User: How can a small helical protein grip a surface crowded with carboxylates, with only a few nonpolar and basic side chains among them? That is the problem at this site on DNA protection during starvation protein 1.

Target: MSKTVEKLNLYLANLNVLYRKVQNYHWNIVGAGFFAVHEKLEEYYDAINEQIDDVAERILSIGGRPLGTLKDYLEITTIKEAENKEISIPEAVADVKKEFEAMLKLAKEVKEAADEENDYGTSALVDEYISTYEKNLWMLNAYLK

Starting minibinder: RRLNLRIAAELEAQLFFARALISEIRDPRERRALTAEADDISDDVEFAAATGGDRRAWLALFARFRRLRRRVRRVRRRDRRRR

Backbone model:
């Protein structure tokens, strides 16, 4: 199994767990700024869902087997699930920022592996994600100031 | 090089599937424009394969393809909203 497929599967597992985590925050946040943050979290997990499909199909396209069960995702993910309870908006947003920082780092690791393997399709795909995380982190940092 | 032929074959396979989706678009003006863009990318893929494209050239071609694919998805979504 190529290093690119291995890292893409870790990325895919993290996307699936992060999707649920961001949606959990969308349901459970309380506090000032609720309406704007509630909507923004939905935008985030919708974008994560688009990445899930694209990443799984990329793995198939390069001859790999995408992880496809919740059990598989939970076994390898580096994302800690949210507790299912009310959470303050500053706490939830700070945690989303932390998770996006981790995902940005992982996307760069995927790019490095893809470039070593001359997998320009994967490299181009994750370049889009890297740009998106950088933009989202800038905005989250501005919010948390 | 032989690596360039493999990369070109991969991108041509993806263009093949994109062309199938383009063919389902009902608006002939949109269909012709998207087909022309797919053909332009394919020509440049062939050129890169023949002349030895470097990493930067291949990344740019894949990025062009991804923009085409997003445009195809958008046009198809609009097409399906019409009755």

Model: It has to balance charge pairing against nonpolar packing, here using its first and third helices. All the structures and binding effects are computed estimates that only experiments could confirm.

User: The first round pairs I7N with L59F. Binder I7 packs on target Y120, and binder L59 on Y120 and S123. How does this compare with the start?

Model: It is predicted to perform far worse, and no reliable bound pose emerges. Asparagine may be too polar beside the tyrosine, or phenylalanine too bulky, but the pair hides which matters.

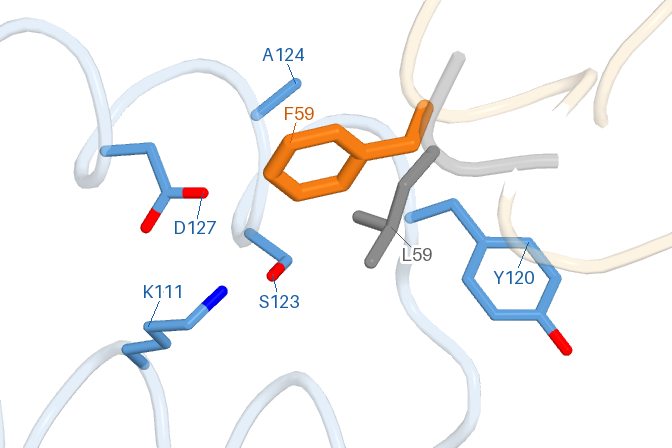
Binder L59F near target K111, Y120, S123, A124 and D127, with the old side chain gray, the new one orange and target residues blue. Throughout, dashed lines are the polar contacts of just the one model drawn; the description keeps to bonds found in a majority of the models.

User: Binder F62 rests on target Y120 and G121, while R66 forms salt bridges with D54 and E128 and packs on L125. Can F62M with R66A be considered beneficial?

Model: No, the pair is predicted to be very detrimental, leaving the binding mode uncertain. Losing an aromatic ring and a long charged side chain together probably removes too much contact.

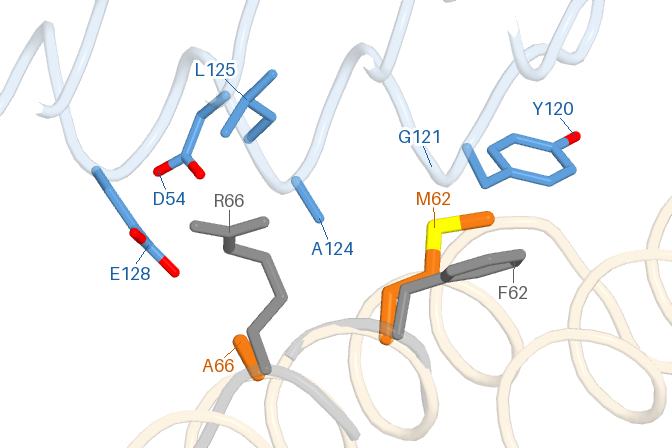
R66A and F62M, laid onto the earlier pose, near target D54, Y120, G121, A124, L125 and E128.

User: Before I order L59K, replacing the leucine against target Y120 and S123, does it hurt binding?

Model: No, it is predicted to help, and this becomes the best design so far. K59 still packs on both residues, reaches A124, hydrogen-bonds to S123 and forms a salt bridge with D127. Lysine probably suits this boundary because its carbon chain packs while its tip finds polar partners, despite the target's positive K111 nearby.

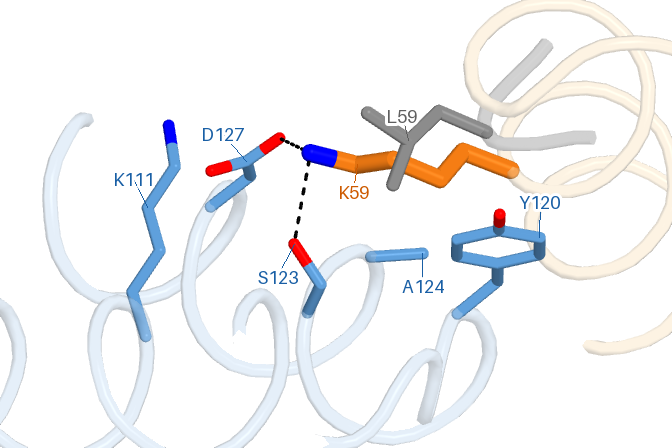
L59K near target K111, Y120, S123, A124 and D127.

User: Evaluate E10F with F62A. Binder E10 pairs with target R58, and F62 covers Y120 and G121.

Model: It probably falls far short of the best design so far, and its placement is unreliable. A salt bridge and an aromatic contact are removed at once, so either loss could be responsible.

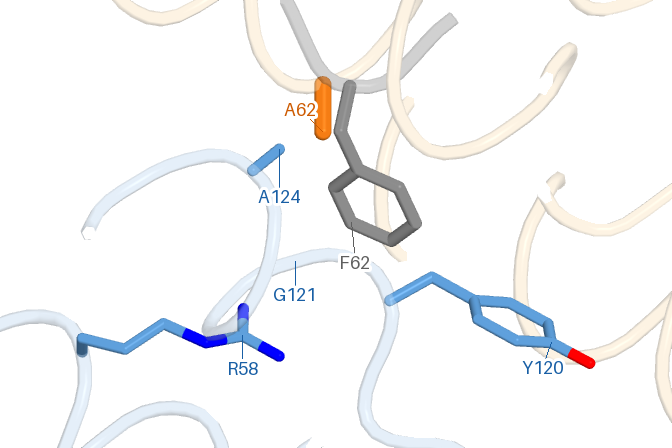
F62A near target R58, Y120, G121 and A124.

User: Is V45A with R55K beneficial? Binder V45, in the second helix, has no lasting target contact, and R55 lies against target Y120.

Model: No, the predicted effect is inconsequential, so neither is kept. K55 packs on Y120 and pairs with D115, much as arginine does in the starting design, while A45 stays out of the interface.

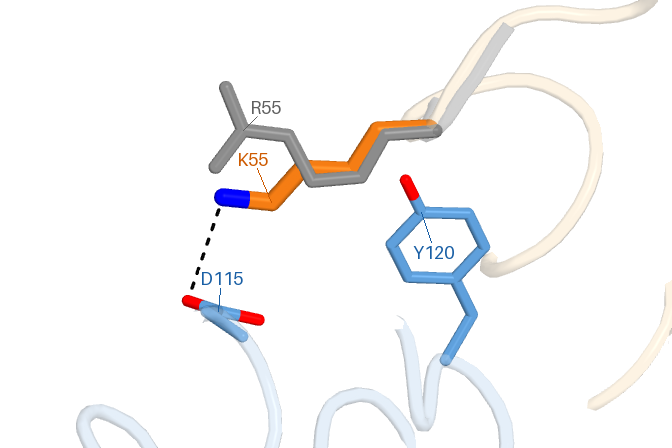
R55K near target D115 and Y120.

User: Does K59Q hurt? That binder lysine touches target Y120, S123 and A124 and pairs with D127.

Model: Yes, predicted binding suffers, with no dependable pose, so lysine stays. Glutamine can hydrogen-bond but is shorter and uncharged, which suggests that reaching D127 with a positive charge is part of lysine's advantage.

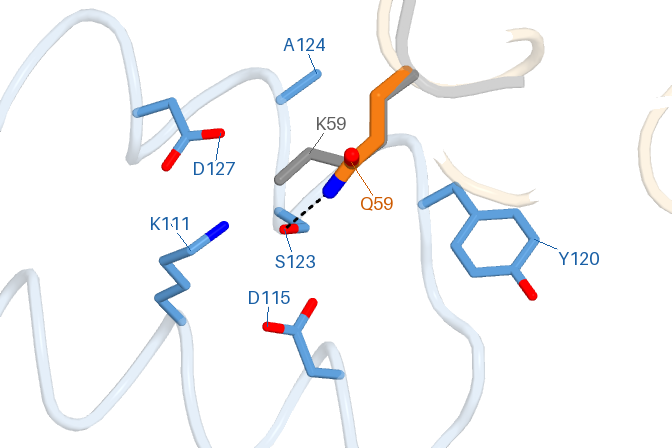
K59Q near target K111, D115, Y120, S123, A124 and D127.

User: How does R32E compare? Binder R32, in the second helix, makes no steady contact with the target.

Model: It probably matches the best design so far and is not adopted. E32 finds no partner either, so the charge reversal seems too remote to matter.

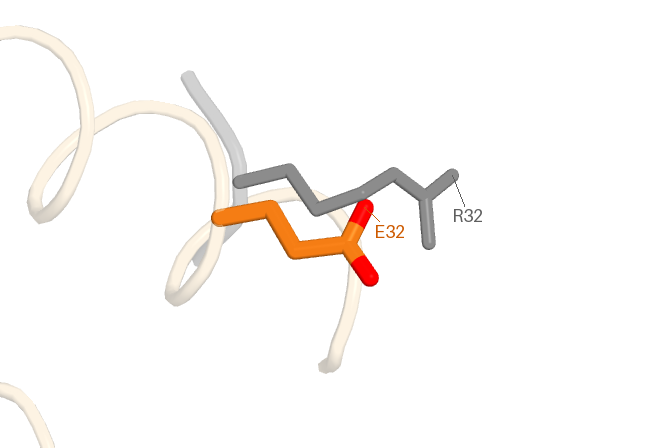
R32E, with no target residue close enough to draw.

User: Binder Q14 only grazes target R58. Would Q14E be a benefit?

Model: No, it is predicted to make little difference, and glutamine stays. E14 does gain a salt bridge with R58 and a hydrogen bond to S61. Perhaps these merely repay the cost of drawing a carboxylate away from water.

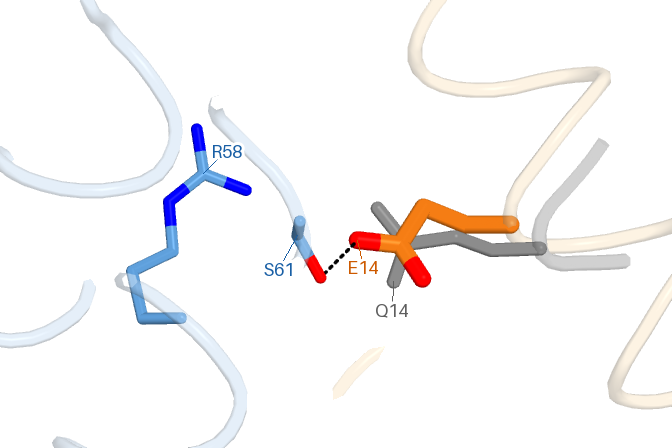
Q14E near target R58 and S61.

User: This round combines I7V and R66W. Binder I7 packs on target Y120. R66 now lies on A124 and L125, hydrogen-bonds to the A124 backbone and pairs with E128. Does binding suffer?

Model: No, it is expected to improve, and both mutations carry forward. V7 keeps the Y120 contact. W66 gives up the salt bridge but packs on R58, A124 and L125 and hydrogen-bonds to the G121 backbone. An indole plausibly suits this partly nonpolar patch, though the gain cannot be assigned to either mutation alone.

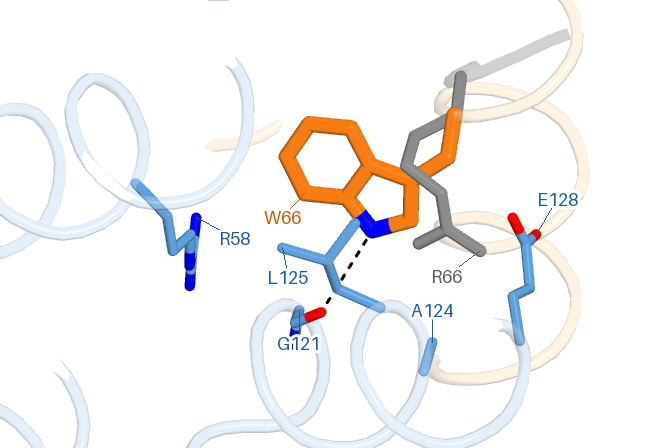
R66W near target R58, G121, A124, L125 and E128.

User: Evaluate Q14L with R55K. Binder Q14 brushes target R58 and S61, while R55 currently pairs with D115 and packs on Y120.

Model: It probably outperforms the best design so far, and both are kept. L14 only skims R58, K55 retains the arginine's contacts, and binder W66 gains packing on G121. Leucine may stabilize its helix, but the contacts explain little and the credit belongs to the pair.

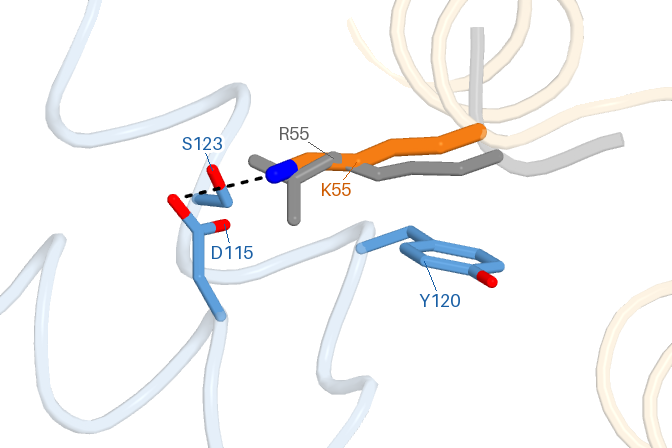
R55K near target D115, Y120 and S123.

User: Is R32E beneficial in this background, where binder R32 still has no steady partner?

Model: No, its predicted effect is again negligible. Glutamate also stays clear of the target, and arginine is retained.

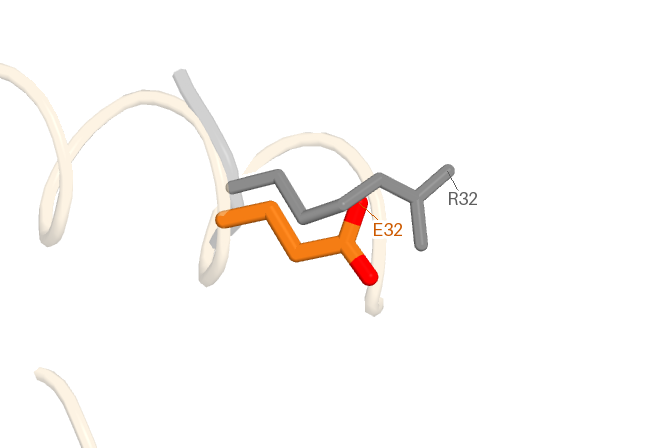
R32E, with no target residue within drawing range.

User: Before I order E10D, does it hurt? Binder E10 pairs with target R58 but sits near the negative D119.

Model: No, it is predicted to help, giving a new best design so far. D10 keeps both the salt bridge and the unfavorable neighbor, while binder L3 loses packing on Y120 and W66 on G121. The shorter side chain may position its charge better, but the contacts do not account for the gain.

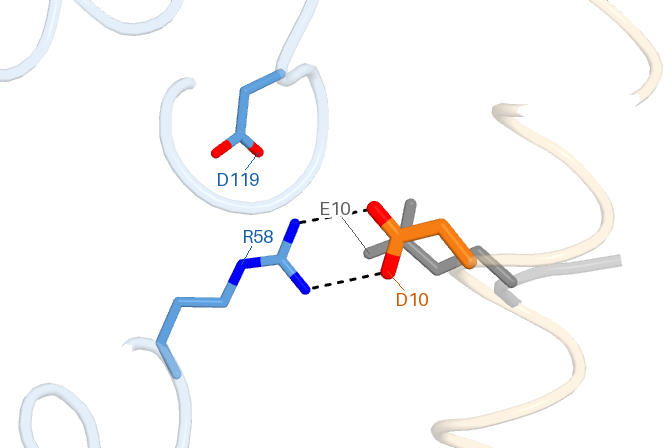
E10D near target R58 and D119.

User: How does R69K compare? Binder R69 forms a salt bridge with target E57.

Model: It probably performs about the same, so arginine stays. K69 pairs with D54 as well as E57, but either positive side chain seems adequate for this acidic stretch.

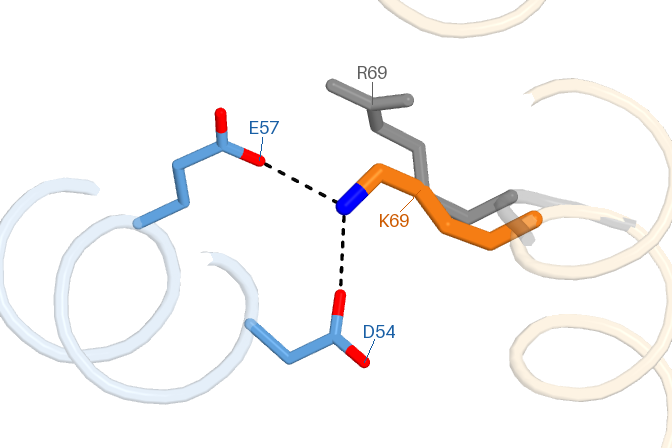
R69K near target D54 and E57.

User: Binder D10 lies between its partner, target R58, and the like-charged D119. Can D10R be regarded as beneficial?

Model: No, it is predicted to be strongly detrimental and is dropped. R10 loses the salt bridge and only grazes target I62. Binder R69 and R73 gain packing on E57 and D53, respectively, without making up for it. Pairing with R58 apparently matters more than relieving repulsion from D119.

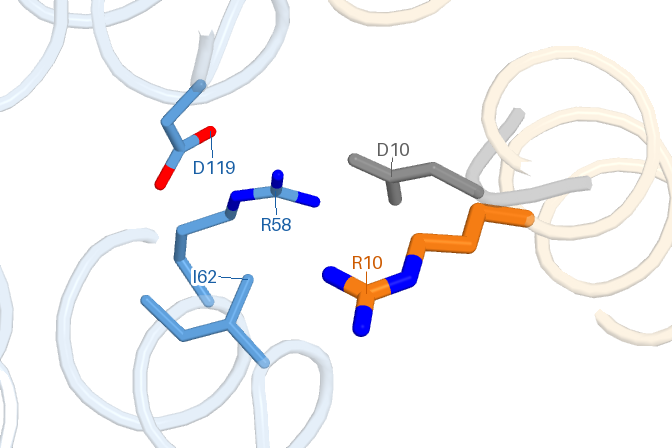
D10R near target R58, I62 and D119.

User: Does V45A with R69K hurt? Binder V45 is off the interface, and R69 pairs with target E57.

Model: No, the prediction is essentially neutral, and neither is adopted. A45 has no steady contact and K69 again reaches D54 and E57, preserving the charge match.

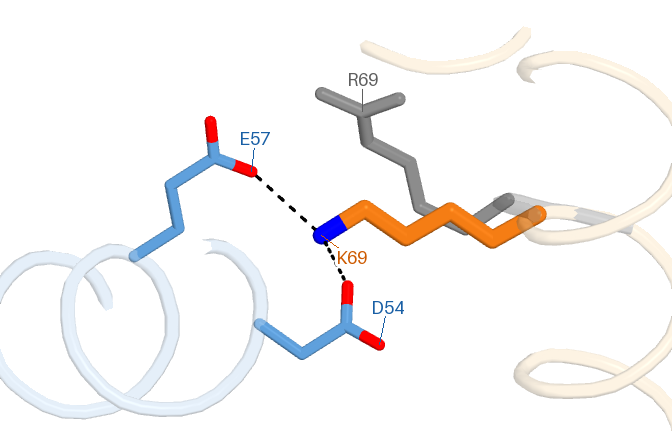
R69K beside target D54 and E57.

User: Evaluate A20G with R69K. Binder A20, in the first helix, has no lasting target contact, and R69 pairs with E57.

Model: It probably ties with the best design so far, which stands. K69 pairs with D54 and E57, and G20 stays out of contact. Glycine can weaken a helix, but no clear penalty appears here.

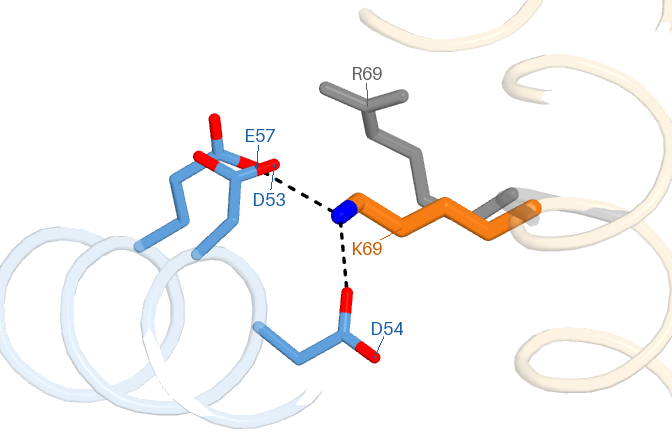
R69K near target D53, D54 and E57.

User: Is V45A beneficial alone, given that binder V45 has no steady target contact?

Model: No, it is predicted to be inconsequential, and valine stays. Alanine is equally uninvolved, probably because this position lies outside the binding face.

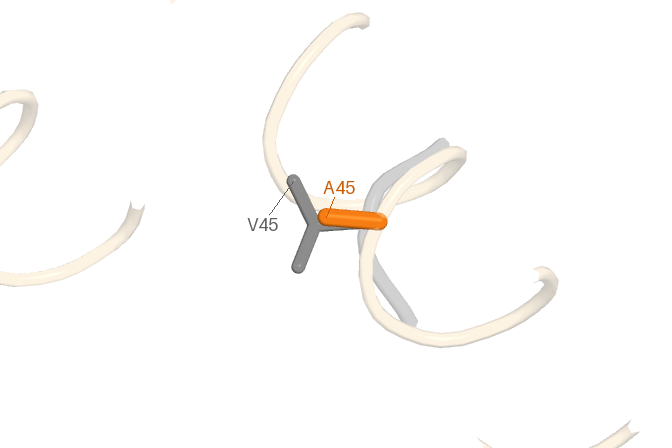
V45A, with no target residue close enough to draw.

User: Which design comes out best overall?

Model: The one carrying I7V, E10D, Q14L, R55K, L59K and R66W. It is predicted to bind far better than the start, with a confidently modelled interface.

Final design: RRLNLRVAADLEALLFFARALISEIRDPRERRALTAEADDISDDVEFAAATGGDKRAWKALFARFWRLRRRVRRVRRRDRRRR

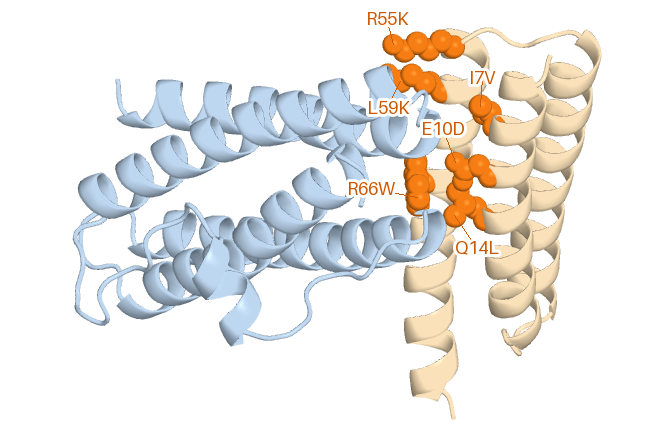
The final complex, with the target pale blue, the binder pale orange and side chains that differ from the start as orange spheres.

User: So what does this target want from a binder?

Model: The predictions favor a nonpolar center with matched charges around it. Target Y120 is the hub, contacted by binder V7, K55, W58, K59 and F62. Beside it, binder W66 covers target R58, A124 and L125 and hydrogen-bonds to the G121 backbone. That suggests a small hydrophobic residue at binder position 7 and aromatics at 62 and 66, although these positions were only changed in pairs.

The clearest single-mutation preferences are lysine at binder position 59, packing while reaching target D127, and an acid at 10, preferably aspartate, facing target R58. Lysine or arginine serves at binder positions 55 and 69, opposite D115 and E57. Binder R70, R73 and R77, never varied, meet the acidic stretch of E128, D53, D54 and E57.

The predictions argue against arginine at binder position 10 and glutamine at 59. Less certainly, they warn against replacing F62, or combining a polar residue at 7 with a bulky ring at 59. They offer little reward for changes away from the interface, or for the extra salt bridges available at 14 and 69.